Designing an antibody Fv against a DUF2726 protein

The target is a DUF2726 domain-containing protein from Pseudomonadota: MDFNYRAKRIMTSNEVEFFQRLRRANPGGYVFPQVAFSALLEPSSRNKWAAFKHISQKRVDYAIYNNRLELLCIVELDDRTHHPKKDAVRDAAFASAGIVTLRWQASNKPDETQIRTQLEQFKVI

The starting Fv, numbered sequentially along each chain: VH: EVQLQQSGPELVKPGASVKMSCKASGYVKNHRLSHWVKQKPGQGLEWIGYINTRSGKTKYNEKFKGKATLTSDKSSSTAYMELSSLASEDSAVYYCARGPLKFLFFYWGQGTLVTVSA VL: NIMMTQSPSSLAVSAGEKVTMSCKSSQSLQFPNSLDNGLAWYQQKPGQSPKLLIYWASTRYSGVPDRFTGSGSGTDFTLTISSVQAEDLAVYYCHQYYSGATFGGGTKLEIK

Predicted structure:
């Protein structure tokens, strides 16, 4: 069985531009795009197989870290066709691990100052 | 899983002081702001202040300056609140709380009941 | 200073009924260019500490049943329980975390 692949970009142009805003708003820290859920979460309850299957193949748009590589928050850049019910399930999964998601609209992105102001709420770790 | 474990109830006389504790365990230790909230019997919730358990920096609600003093033990992830010059209006349950944001509380302690009785 | 007003102060309903309660802030809680509002709802059952139900005005915390729905933005917020159950007997508090921390006065829910 022959499978062929082509290279793809890690982010859209809009996502790259927003990535740069996030980097500037988080000086001394880190911003990682397209991070797998399994890199951020692990099951802690019974039925670990079902919990692992639930998070496999999912990614967050951005993960924001301080200068000590401690996770501050998850950032999602939503387009106009997002799925609120699926968002609730994924946000609850992160919240069970003490992790909060920030959501912004792709059509109305915050500037660097606005991002920095909101990130200040997380810089208590 | 939890958690914030608070010290036991206190029965004290007017004019005395009391010092209570709140110990964080597990990953909750990484939420550095330890908040304190007052609730008088049958009444609502009132924010007292916080201490950053890493830096020792504090912020107080103006109403509680001079009444509450917040300290911490960085090595044990324990925050303390001392209430001074106790009066009947200080009789309440006092909660500690933490979360991933400065003022959003994911985790609450079980509360410490303070009863000021002549 | 942001003031928070809850209404009604108490209500009683039968199990299975829909309940709606209101929380109003003295100024907007919506972050600039964001869908997020700095508004949370807590449930406090008799003899227990508060528990987080909703944050960002409409996001359910982990383990919270989907009969609990938060809605609203800006200055006007609503908590709805679509089919009230016996274990929902509690006082419900709204809480703003946009700037500092301020709680509403609470809404006491009783089940007939």
């Amino acid at each position: 069985m022959d499978f062929n692949y082509r290279a793809k970009r890690i982010m859209t142009s809009n996502e790259v531009e927003f990535f740069q805003r996030l980097r500037r708003a988080n000086p001394g820290g880190y911003v990682f795009p397209q991070v797998a859920f399994s890199a951020l979460l692990e099951p802690s309850s019974r039925n670990k197989w079902a919990a692992f299957k639930h998070i496999s193949q999912k990614r967050v748009d951005y993960a924001i870290y301080n200068n000590r590589l401690e996770l501050l928050c998850i950032v999602e850049l939503d387009d106009r066709t997002h799925h609120p019910k699926k968002d609730a399930v994924r946000d609850a999964a992160f919240a069970s691990a003490g992790i909060v998601t920030l959501r912004w609209q792709a059509s109305n992105k915050p500037d660097e100052t606005q991002i920095r102001t909101q990130l200040e709420q997380f810089k208590v770790i | 899983e939890v958690q914030l474990q608070q010290s036991g109830p206190e029965l004290v006389k007017p004019g005395a002081s009391v010092k209570m504790s709140c110990k964080a365990s597990g990953y909750v230790k990484n939420h550095r702001l330890s908040h304190w909230v007052k609730q008088k019997p049958g009444q609502g919730l009132e924010w007292i202040g916080y201490i950053n358990t890493r830096s020792g920096k504090t912020k107080y609600n103006e109403k509680f300056k001079g009444k509450a003093t917040l300290t911490s033990d960085k090595s044990s992830s324990t925050a303390y609140m001392e209430l001074s010059s106790l009066a009947s209006e200080d009789s309440a349950v006092y909660y500690c709380a933490r979360g991933p944001l400065k003022f959003l509380f994911f985790y609450w302690g079980q509360g410490t009941l303070v009863t000021v009785s002549a | 200073n942001i003031m928070m007003t809850q209404s009604p102060s108490s209500l009683a309903v039968s199990a299975g009924e829909k309940v709606t309660m209101s929380c109003k802030s003295s100024q907007s809680l919506q972050f600039p260019n964001s869908l997020d509002n700095g508004l949370a709802w807590y449930q406090q059952k008799p003899g227990q500490s508060p528990k987080l139900l909703i944050y960002w005005a409409s996001t359910r915390y982990s383990g919270v049943p989907d009969r609990f729905t938060g809605s609203g933005s800006g200055t006007d917020f609503t908590l709805t329980i679509s089919s009230v159950q016996a274990e929902d007997l509690a006082v419900y508090y709204c809480h703003q975390y946009y700037s500092g921390a301020t709680f509403g006065g609470g809404t006491k829910l009783e089940i007939k």

All structures and binding outcomes here are computed predictions, not measurements.

(1) Light-chain Y61→T, placed in the starting design, shifts predicted binding sharply for the worse. The tyrosine in CDR-L2 rests against A95 on a target helix, and threonine may be too short to cover that spot. The mutant cannot be placed reliably on the target, so the starting design remains the current lead.

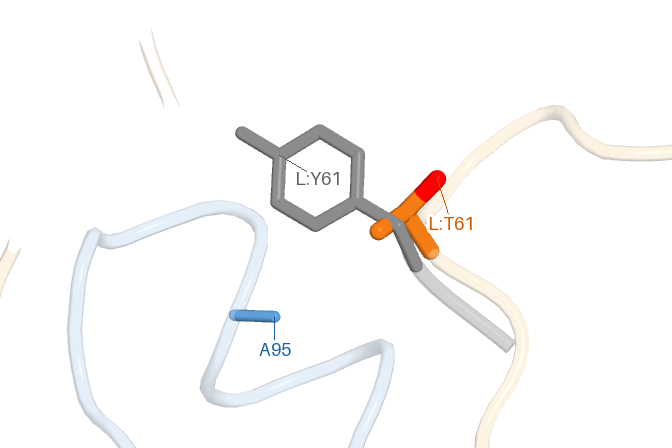
Light-chain Y61→T beside target A95, with the old side chain gray, the new one orange and the target blue. Here and below, any dashes link polar atoms that lie close in one sampled model; the text counts only contacts that most of the models share.

(2) Once heavy-chain F106→H is introduced, the modelled interaction weakens greatly. This CDR-H3 phenylalanine covers a nonpolar patch formed by target A95, G98 and V100. No dependable complex emerges with histidine, whose polar ring probably suits that patch poorly.

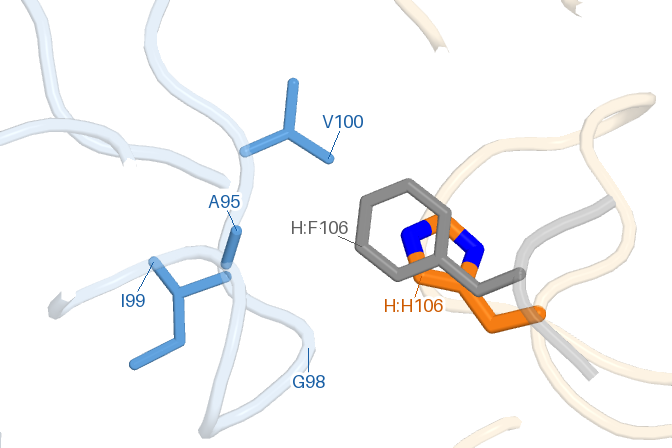
Heavy-chain F106→H near target A95, G98 and V100.

(3) Carrying heavy-chain N30→T + R54→K, the binder roughly matches the current lead in predicted binding. T30 meets target E70 and heavy-chain H31 gains a hydrogen bond to target G98. Position 54 escapes the like charge of target R68 but keeps no steady contact, and heavy-chain R32 loses its backbone bond to target V124. These effects may cancel, and neither change is kept.

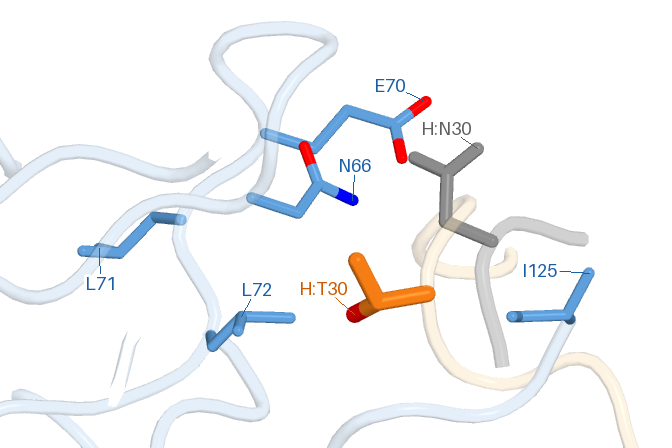
Heavy-chain N30→T near target E70 and I125.

(4) The prediction for light-chain N33→D + S62→G is a large loss of binding. In the current lead, N33 hydrogen-bonds to target N108 and Q114, while S62 touches target S96. The mutant's placement is uncertain, so the added charge and the more flexible glycine both remain suspects.

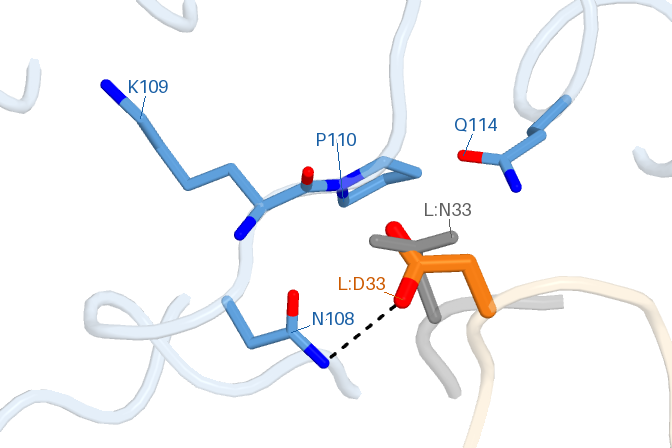
Light-chain N33→D near target N108, P110 and Q114.

(5) Spanning CDR-H3 and CDR-L2, heavy-chain F106→T + Y107→M + light-chain W56→I severely weakens predicted binding. Three aromatic side chains go at once, including the tryptophan that lies on target V100 and L102 and hydrogen-bonds to the T101 backbone. Lost nonpolar coverage may explain why no convincing complex forms.

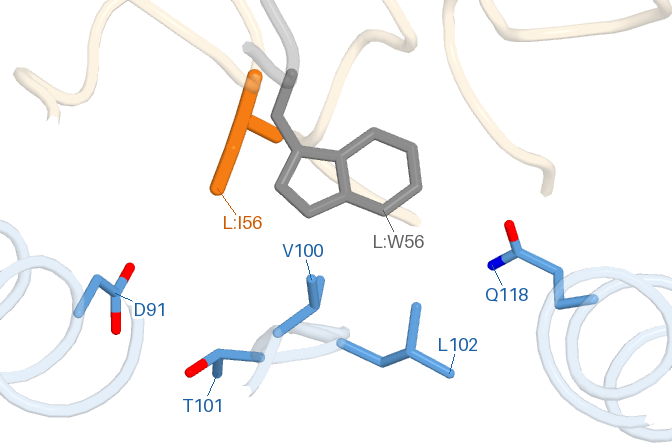
Light-chain W56→I near target V100, T101 and L102.

(6) When heavy-chain R32→H + light-chain F31→Y is modelled, the complex is stabilized. Histidine keeps the backbone hydrogen bond to target V124 without holding a full positive charge beside target R68, and the salt bridge to target E70 passes to heavy-chain R54. Tyrosine retains the ring contacts with target Q118 and Q121 and adds a hydrogen bond to Q121. This mutant becomes the current lead.

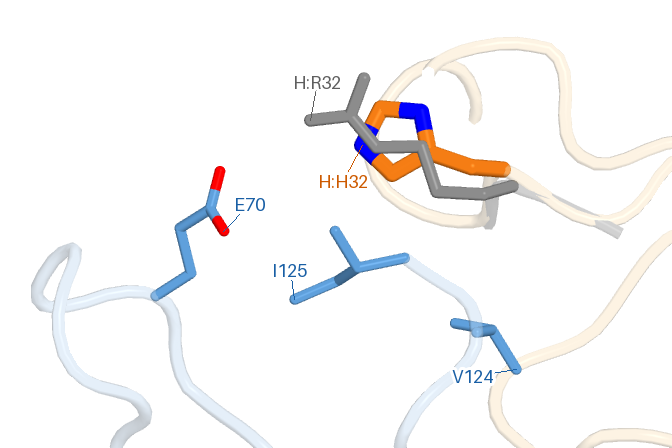
Heavy-chain R32→H near target E70, V124 and I125.

(7) Heavy-chain G99→I + light-chain Y61→I, placed in the current lead, shifts predicted binding very unfavorably. G99 only grazes target V124 and may have no room for a branched side chain, while light-chain position 61 again loses its ring against target A95. There is no trustworthy structure to separate these explanations.

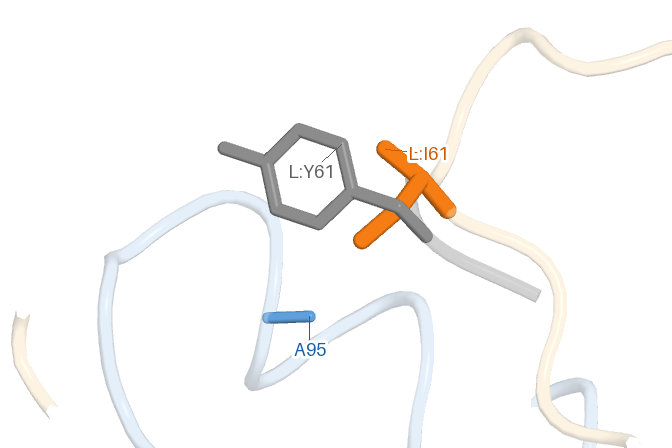
Light-chain Y61→I beside target A95.

(8) Once light-chain N33→G is introduced, the predicted interaction strengthens. The asparagine's hydrogen bond to target Q114 disappears, and glycine merely brushes target W104, P110 and Q114. Contacts alone do not explain the gain, though glycine might let CDR-L1 settle with less strain. The change joins the current lead.

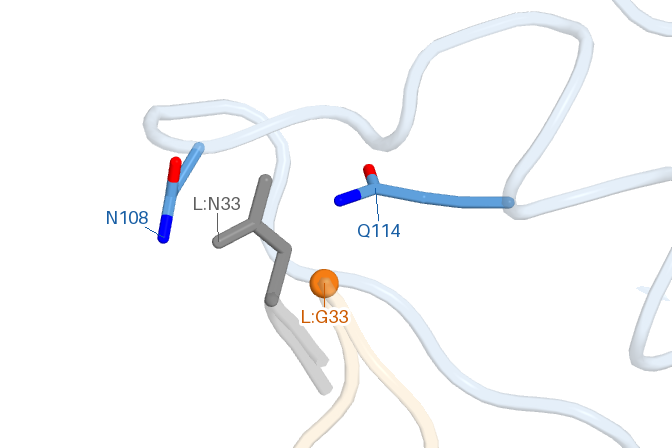
Light-chain N33→G near target N108 and Q114.

(9) Carrying heavy-chain K102→M + F106→I + light-chain Y55→I, the binder is badly impaired in predicted binding. K102 normally lies along target Q121 and V124, while F106 and the framework residue Y55 both meet target V100. The mutant finds no clear docking position, hinting that hydrophobicity alone may not replace the shape of those rings.

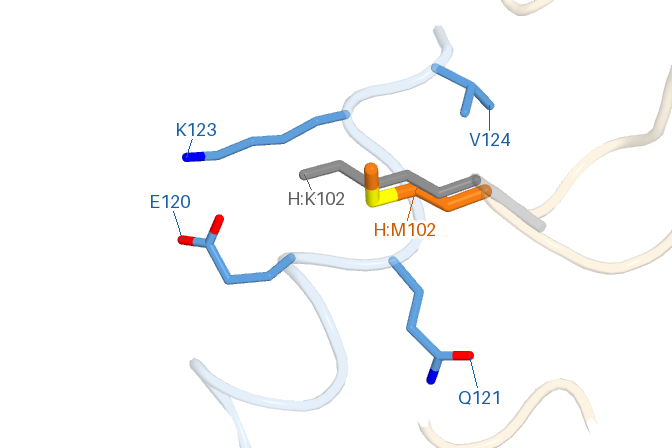
Heavy-chain K102→M near target E120, Q121 and V124.

(10) The computed verdict on heavy-chain L101→A + K102→L is a large loss. A101 still touches target Q121 and F122, and L102 keeps the backbone hydrogen bond to Q121, so the contacts say little about why. Alanine probably buries less surface, and the lysine's charge may also matter.

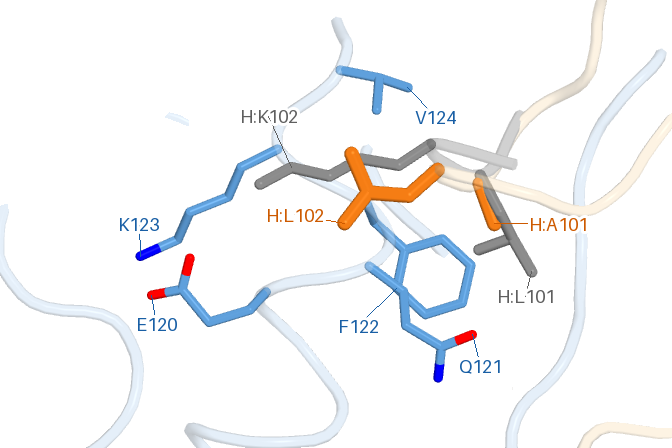
Heavy-chain L101→A + K102→L near target Q121, F122 and V124.

(11) Combining that pair with a reversion, heavy-chain L101→A + K102→L + light-chain G33→N greatly weakens predicted binding relative to the current lead. The heavy-chain positions keep their partners, and the restored asparagine hydrogen-bonds to target N108 and Q114. Those extra bonds do not rescue the pair.

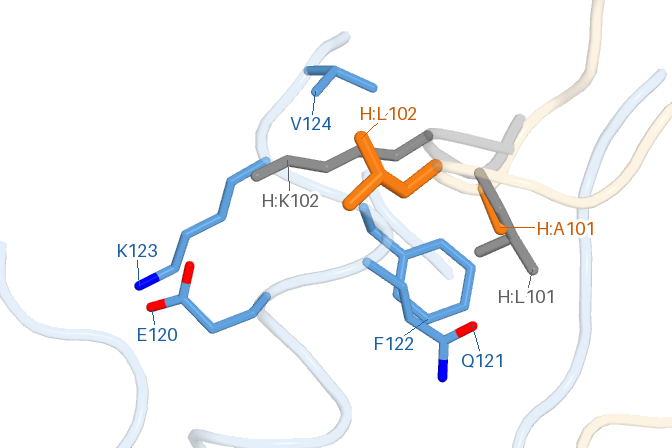
Heavy-chain L101→A + K102→L alongside target residues E120 to V124.

(12) When light-chain Y31→F is modelled, the complex is essentially unaffected. The ring still sits against target Q118 and Q121, losing only its hydrogen bond to Q121. This suggests that heavy-chain R32→H supplies most of the gain in mutant 6, although the light-chain loop has since changed. The current lead keeps its tyrosine.

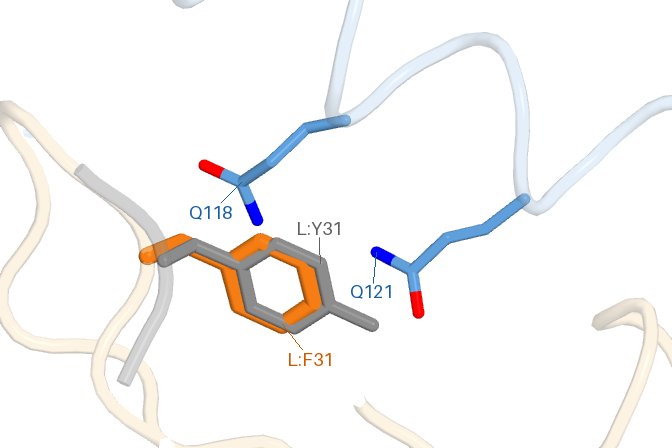
Light-chain Y31→F near target Q118 and Q121.

(13) Heavy-chain R54→G + Y107→D + light-chain G33→L, placed in the current lead, sends predicted binding steeply downward. The changes remove the arginine that pairs with target E70 and the tyrosine that hydrogen-bonds to the target G98 backbone, while adding bulk near target Q114. Any of these could contribute, and the mutant's bound position is unresolved.

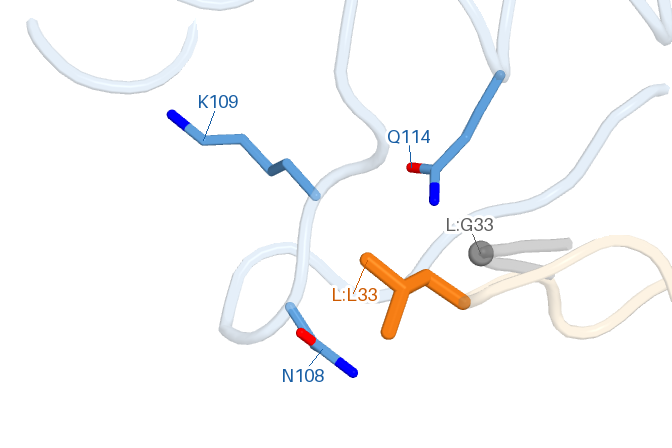
Light-chain G33→L near target N108, K109 and Q114.

(14) Once heavy-chain L33→F + R54→L is introduced, the modelled interaction weakens. Phenylalanine reaches target K123 as well as V124, and the new leucine also meets V124. However, the arginine's salt bridge to target E70 and hydrogen bond to the target I125 backbone are gone, and heavy-chain H32 and K102 lose some packing. The new nonpolar contacts apparently fail to compensate.

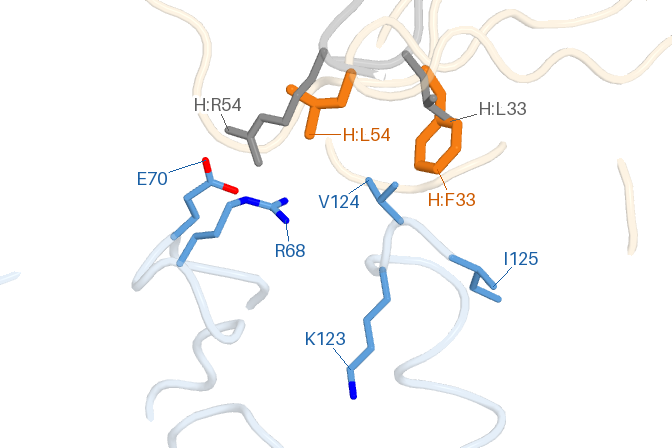
Heavy-chain L33→F + R54→L near target R68, E70, K123 and V124.

(15) Carrying heavy-chain Y107→H + light-chain L35→R + Y55→V, the binder is expected to bind far less well than the current lead. The original residues contact target G98, Q105 and V100, respectively, and the mutant yields no credible arrangement. Losing two tyrosines may be costly, as may putting a positive charge near target R103.

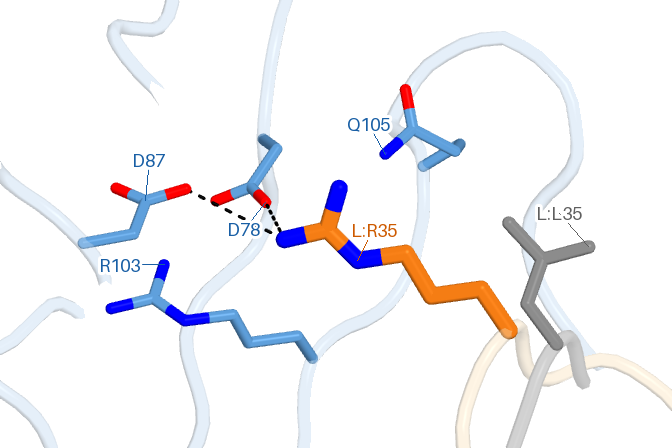
Light-chain L35→R near target D78, D87, R103 and Q105.

(16) The prediction for heavy-chain N30→T + H31→F + light-chain D36→N is a gain in binding. Where histidine only skims target G98, phenylalanine settles against both G98 and I125. The other two positions stay on the fringe of the interface, so the nonpolar ring is a plausible contributor, though it is not tested alone. All three changes enter the current lead.

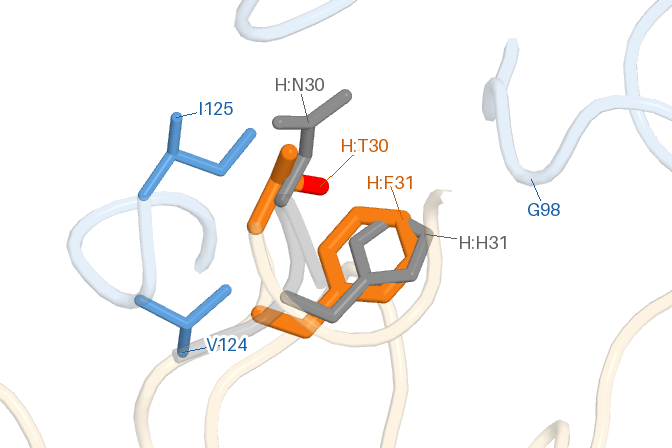
Heavy-chain N30→T + H31→F near target G98, V124 and I125.

(17) Across CDR-H1 and CDR-L1, heavy-chain F31→L + light-chain G33→N weakens predicted binding. Leucine holds on to target I125 but loses G98. Asparagine adds packing against target N108, P110 and Q114 and a hydrogen bond to the K109 backbone, yet mutant 8 already favors glycine here. Either change could be responsible, and both are dropped.

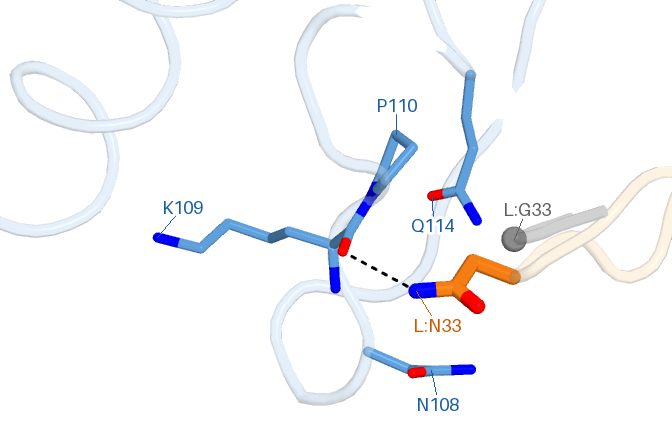
Light-chain G33→N near target N108, K109, P110 and Q114.

The best design overall is mutant 16, with a confidently modelled interface and far better predicted binding than the start. It carries heavy-chain N30→T + H31→F + R32→H and light-chain F31→Y + N33→G + D36→N.

Its sequence is: VH: EVQLQQSGPELVKPGASVKMSCKASGYVKTFHLSHWVKQKPGQGLEWIGYINTRSGKTKYNEKFKGKATLTSDKSSSTAYMELSSLASEDSAVYYCARGPLKFLFFYWGQGTLVTVSA VL: NIMMTQSPSSLAVSAGEKVTMSCKSSQSLQYPGSLNNGLAWYQQKPGQSPKLLIYWASTRYSGVPDRFTGSGSGTDFTLTISSVQAEDLAVYYCHQYYSGATFGGGTKLEIK

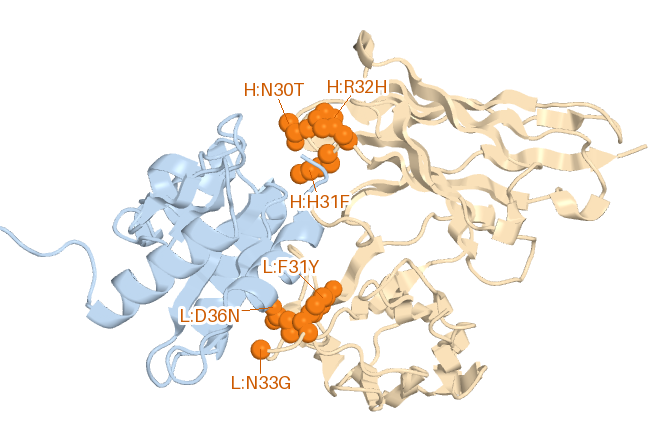
The final complex, with the target pale blue, the binder pale orange and the changed side chains as orange spheres.

The predictions favor aromatic cover over the target stretch from A95 to L102, supplied by heavy-chain Y27 and F106 and light-chain Y55, W56 and Y61. The evidence is strongest for heavy-chain F106 and light-chain Y61, where single changes are very costly. Along target Q121 to I125, they favor keeping heavy-chain L101 and K102, with backbone hydrogen bonds from heavy-chain positions 32 and 102, and probably a nonpolar ring at heavy-chain 31 spanning target G98 and I125.

Near target R68 and E70, the preferred arrangement is histidine at heavy-chain 32, with heavy-chain R54 making the salt bridge. Light-chain 31 accepts phenylalanine or tyrosine, while light-chain 33 does best as glycine among the residues tried. The models argue against trading the central rings for smaller or more polar side chains, replacing heavy-chain L101 and K102 together, or filling light-chain 33 just to add hydrogen bonds.